Biochemist: The target is an ArsR family transcriptional regulator from a Candidatus Bathyarchaeota archaeon: MASDIMKRLRAAEEAFSNERLRWVIGRRRIILETGEVDEKRLDETISKIAEDEIKRHLIILELKSSGPLTISEISERTGLPVSEVLNHIIALKWRRAVDVVGEKGDEYLFGVLEG

The starting binder is a nanobody: QVQLQESGGGLVQAGGSLRLSCAASGSLSSIYRAGWYRQAPGKEREFVAGIFIFTWQFNADSVKGRFTISRDNAKNTVYLQMNSLKPEDTAVYYCAVSDSEGGRGLSIHAEDYDYWGQGTQVTVSS

A model of the two together, with the target as the first chain:
């Protein structure tokens, strides 16, 4: 229980350093002053960017602690649906944070890239 | 100067609900960070729930699913909706806010908040 809250806090701290998120946060007042985007919609966007990055950092933490895992194993350990894990792994692979590093039965193993 | 006024505390039976309000007055530009903290007799003050980066919400595990933090920027007010109350929720509840983006990004530590309320007593009887 305590480790779950500390894990989420650590992931959130990393997520809040995300450049896209920081850009939107920094321009929030100016964007609202234009009147083109309402506050609720803008804050929903900020929240979605933050939540996606938090989930990606939680996946990274699992891979760092456990070594390479399949999508199914990541889903089980993080509590995220398999479809969400797949989408996050695709995003992480695109940014070269993870890659296929092996196989386990009929599934690929994903691991953190050194960097 | 910013002053925080808490309201909505009181005595309630277990299983009941309360809604705490924290109204900010003065020169607060917008609520970047807000939090509710509580302190039971003989215990350290502890984090209950917070809003960070204007909108992202986070609850302590002990109140997850029962308490919801929210805000109304037009009124510069932060709320804590408390449902399914238990005797162990008995405490003085404090509101804290910051309109500064400085310091740590995400922090639940008391020193990262610029303004604090006086506290409101919540007592849950069994």

Where do they meet?

Structural biologist: On the target's helices. Numbering each chain sequentially, the binder's CDR2 and CDR3 cover a hydrophobic patch including target Leu9, Ala12 and Phe16, while framework Arg71 pairs with target Asp43. All structures and binding effects here are computed rather than measured.

Biochemist: The first trial is S30R, in CDR1, where Ser30 just grazes target Arg28. Is it predicted to gain or lose affinity?

Structural biologist: It loses a great deal of predicted affinity, and no reliable pose emerges. Repulsion between the arginines may be responsible. The starting design remains the template, meaning the best so far.

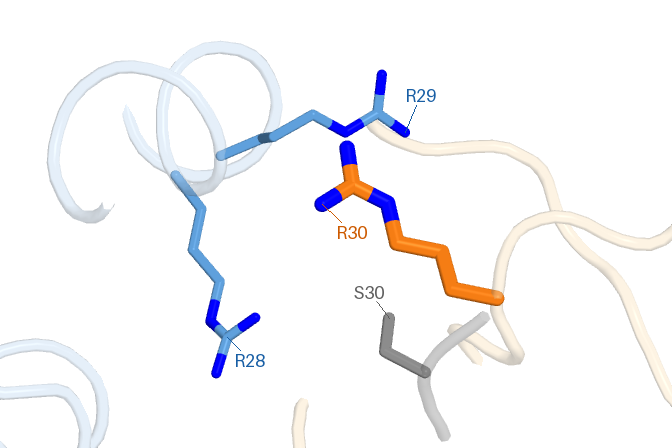
S30R near target Arg28 and Arg29, with the old side chain gray, the new one orange and target residues blue. In every panel, a dashed line is a polar contact in that particular model; the text goes by what most predictions agree on, which may be fewer bonds.

Biochemist: In CDR3, Ile108 rests against target Leu9. Should I expect better or worse binding from I108M?

Structural biologist: Far worse, by the prediction. The new contacts are uncertain, but flexible methionine may cover Leu9 less snugly.

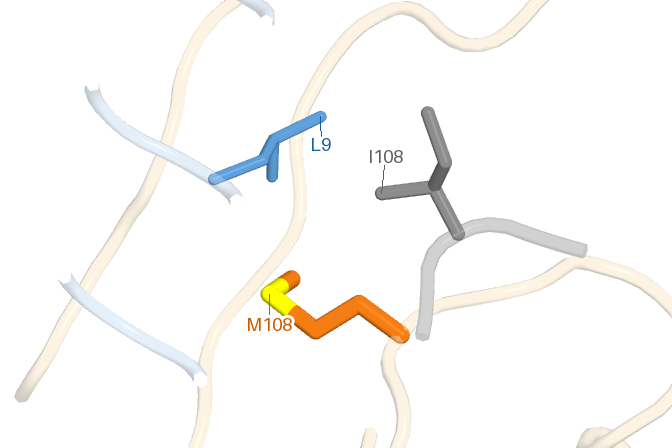
I108M laid onto the template's pose, beside target Leu9.

Biochemist: Nearby, binder Leu106 covers target Leu9, Ala12 and Phe16. Would L106A loosen the modelled grip?

Structural biologist: Yes, the modelled grip loosens sharply. There is no dependable pose, though a lone methyl probably leaves that patch underfilled.

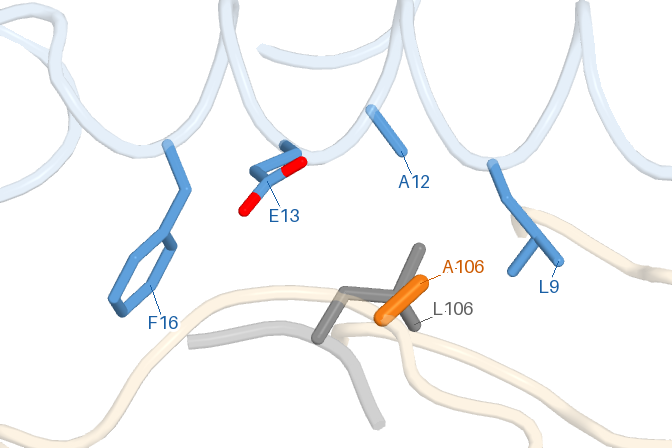
L106A with target Leu9, Ala12, Glu13 and Phe16.

Biochemist: Binder Thr55 meets target Asp43, Ile46 and Ser47, and binder Gly105 skims target Phe16. What is the impact of T55N with G105L?

Structural biologist: Strongly negative, the prediction says, with the placement unresolved. Losing threonine's methyl or glycine's flexibility could each hurt, and I can't separate them.

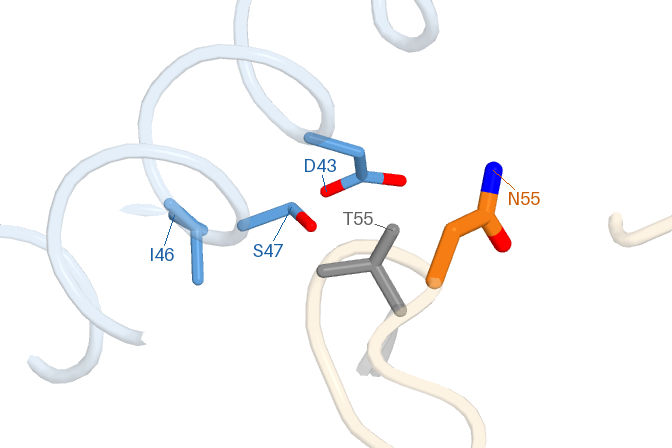
T55N laid onto the template's pose, near target Asp43, Ile46 and Ser47.

Biochemist: Back at the contact with target Leu9, does I108P tend to improve or spoil predicted binding?

Structural biologist: It spoils predicted binding badly. The contacts can't be assigned, but proline restricts the backbone and may distort CDR3.

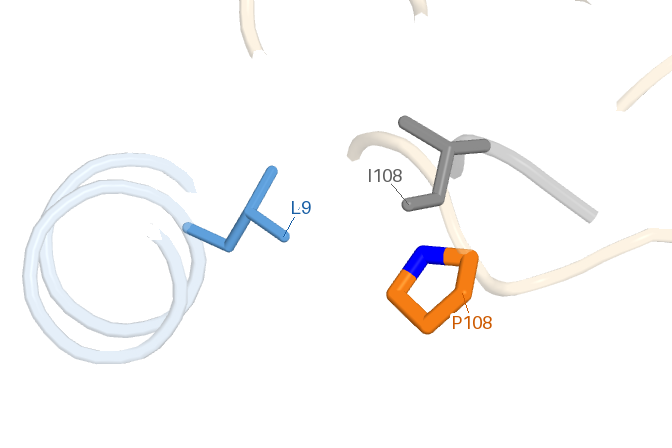
I108P beside target Leu9.

Biochemist: Binder Phe54 lies against target Arg28. Does computed affinity rise or fall with F54Y plus G105E, beside target Phe16?

Structural biologist: Computed affinity falls steeply, leaving no trustworthy pose. A charge beside Phe16 could be costly, as could the added hydroxyl or the loss of glycine.

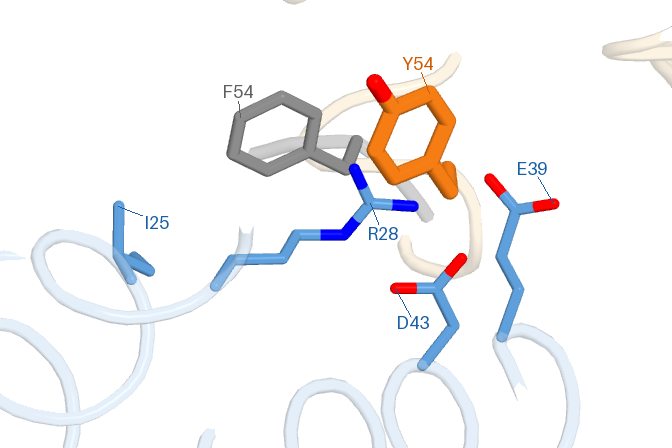
F54Y laid onto the template's pose, near target Ile25, Arg28, Glu39 and Asp43.

Biochemist: In CDR2, Ile53 nestles among target Phe16, Leu21, Ile25 and Ile46. Is I53R worth ordering?

Structural biologist: Not on this prediction, where binding is far worse. Its placement is uncertain, but arginine's charge presumably suits that oily pocket poorly.

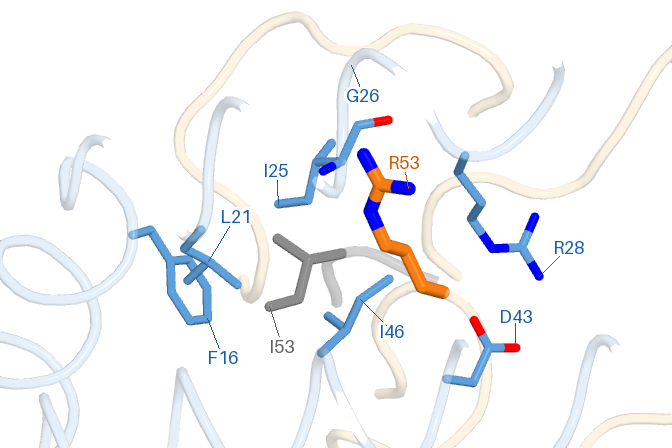
I53R laid onto the template's pose, among target Phe16, Leu21, Ile25 and Ile46.

Biochemist: T55H changes the contact with target Asp43, Ile46 and Ser47, and I108V the one with target Leu9. Would the pair lose modelled grip?

Structural biologist: Yes, the expected grip is much looser, with no settled pose. Histidine may crowd its site, or valine may fall short of Leu9.

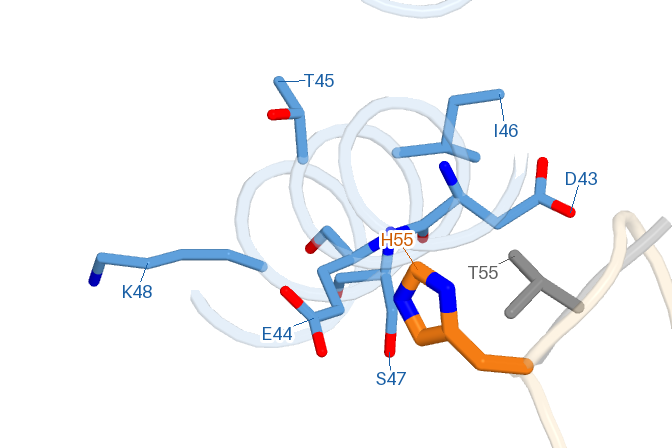
T55H laid onto the template's pose, near target Asp43, Ile46 and Ser47.

Biochemist: Binder Phe58 touches target Ile5, Arg8 and Leu9. How would you describe F58Y combined with I53T in the oily pocket?

Structural biologist: As very negative for computed binding. The geometry is unclear, but both mutations bring hydroxyls to largely nonpolar contacts, and either might be costly.

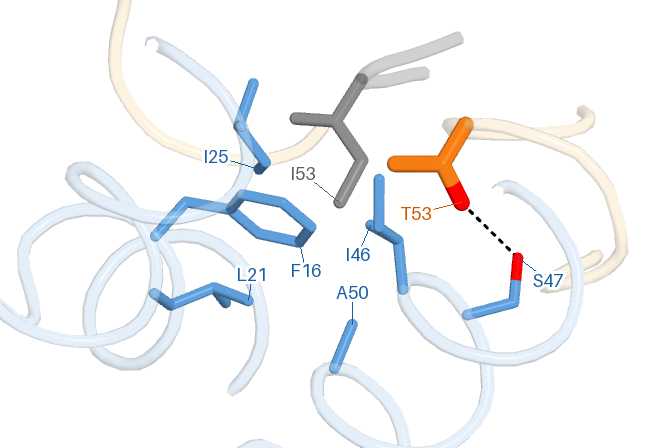
I53T with target Phe16, Leu21, Ile25 and Ile46.

Biochemist: Binder Ile53 and Thr55 both touch target Ile46. Do I53L and T55N together help or harm?

Structural biologist: They harm predicted binding greatly, and no clear pose remains. Both trials containing T55N fare badly, which makes asparagine a suspect, though leucine's different branching could also matter.

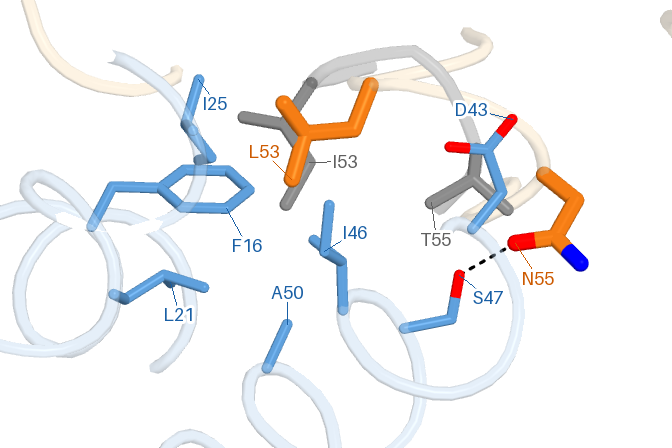
I53L and T55N with target Phe16, Leu21, Ile25, Asp43, Ile46 and Ser47.

Biochemist: F58M replaces the ring against target Ile5, Arg8 and Leu9. Gain or loss?

Structural biologist: A large loss of predicted affinity. Without a reliable structure, I can only infer that a thin, flexible chain replaces the broad ring poorly.

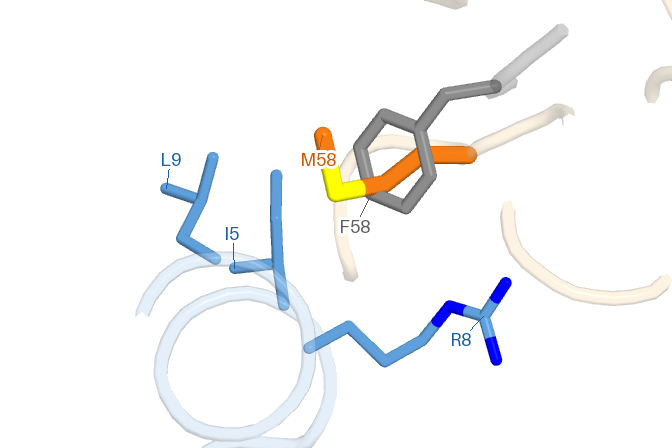
F58M with target Ile5, Arg8 and Leu9.

Biochemist: Suppose I order I53T alone, in the pocket lined by target Phe16, Leu21, Ile25 and Ile46. Better or worse?

Structural biologist: Far worse in modelled binding, so the template is still the starting design. The pose is uncertain, but this mutation hurts even without F58Y, probably because threonine is too small and polar.

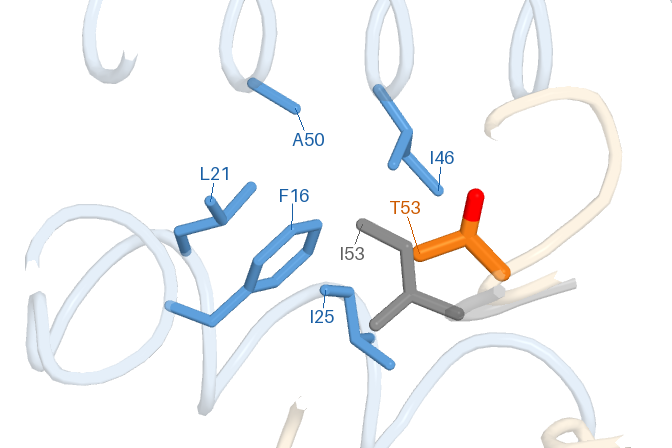
I53T among target Phe16, Leu21, Ile25, Ile46 and Ala50.

Biochemist: F54W alters the ring on target Arg28, and F58Y the ring on target Ile5, Arg8 and Leu9. Together, would they slacken the predicted grip?

Structural biologist: Yes, the predicted grip slackens greatly, with no credible pose. Tryptophan's bulk or tyrosine's hydroxyl may fit poorly, so being aromatic is apparently not enough.

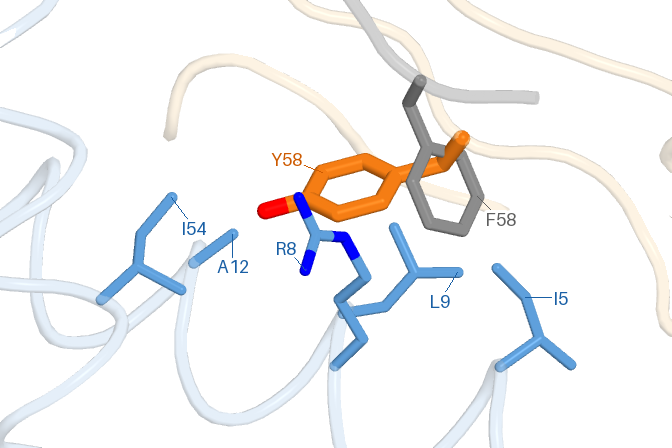
F58Y with target Ile5, Arg8, Leu9, Ala12 and Ile54.

Biochemist: Binder Leu106 covers target Leu9, Ala12 and Phe16, and binder Ile108 shares Leu9. What is the impact of L106V with I108F?

Structural biologist: Positive, by the prediction, and this becomes the template. Val106 keeps Ala12 and Phe16 but releases Leu9, which Phe108 covers. Elsewhere, binder Phe47 reaches target Ile5, and binder Trp56 adds target Ala15 and Leu21. Binder Ile53 and Thr55 lose target Ile46, and Thr55 also loses target Asp43.

Perhaps the ring covers Leu9 better while valine retains bulk that alanine lacks, but neither mutation can be credited alone.

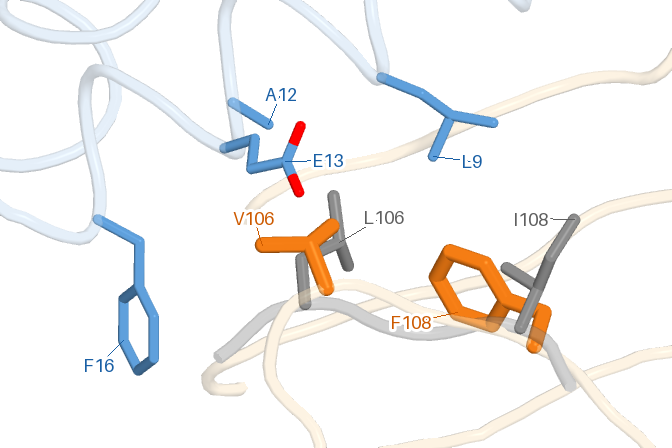
L106V and I108F with target Leu9, Ala12, Glu13 and Phe16.

Biochemist: In this template, binder Trp56 touches target Ala12, Ala15, Phe16, Leu21, Ala50 and Ile54, and hydrogen-bonds to Ala50's backbone. Does W56V tend to improve or spoil predicted binding?

Structural biologist: It improves predicted binding greatly and is carried forward. Val56 keeps only Phe16. Binder Ile53 and Thr55 regain target Ile46, and Thr55 regains target Asp43, while binder Phe47 leaves target Ile5 and binder Glu101 leaves target Phe16. The smaller side chain may let CDR2 settle where tryptophan's bulk props it away.

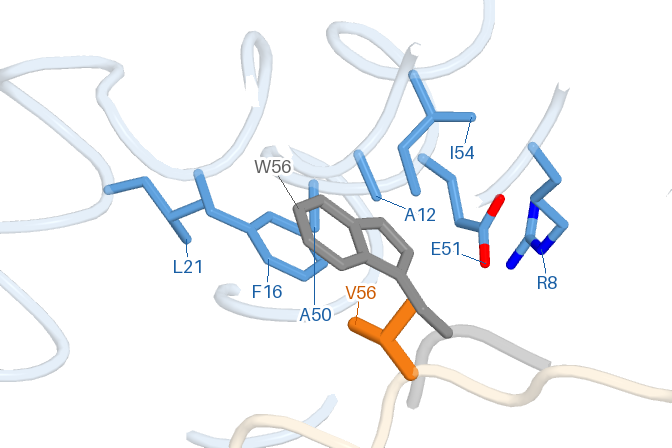
W56V with target Ala12, Phe16, Leu21, Ala50 and Ile54.

Biochemist: Which design is best overall?

Structural biologist: The one carrying W56V, L106V and I108F, predicted to bind far better than the start, with a confidently modelled interface: QVQLQESGGGLVQAGGSLRLSCAASGSLSSIYRAGWYRQAPGKEREFVAGIFIFTVQFNADSVKGRFTISRDNAKNTVYLQMNSLKPEDTAVYYCAVSDSEGGRGVSFHAEDYDYWGQGTQVTVSS

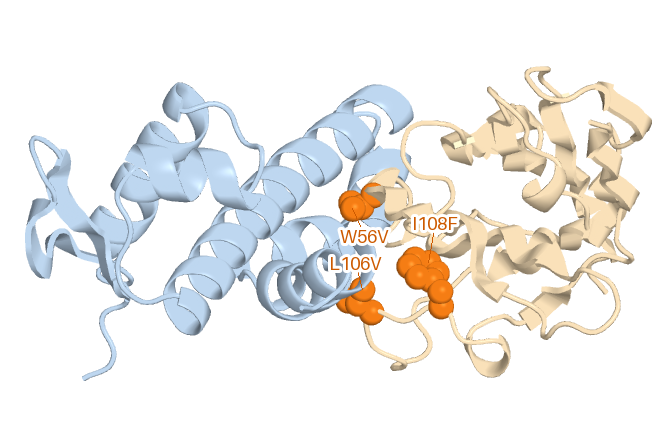
The final complex, with the target pale blue, the binder pale orange and the W56V, L106V and I108F side chains as orange spheres.

Biochemist: What does this target want from a binder?

Structural biologist: The predictions favor closely fitted hydrophobic side chains. Binder Ile53 fills the pocket beside target Phe16, and binder Phe52, Val56, Phe58 and Val106 gather around that same ring. They favor valine over tryptophan at binder position 56, and Val106 paired with Phe108, which covers target Leu9. Binder Phe54 and Thr55 are worth keeping, though that evidence comes from paired mutations.

Around this core, modelled salt bridges join binder Lys64 to target Asp4, binder Arg71 to target Glu39 and Asp43, and binder Glu101 to target Arg22, although no trial tests them.

In the binder, the predictions argue against polar or charged residues at 53, arginine at 30, methionine at 58, alanine at 106, and methionine or proline at 108.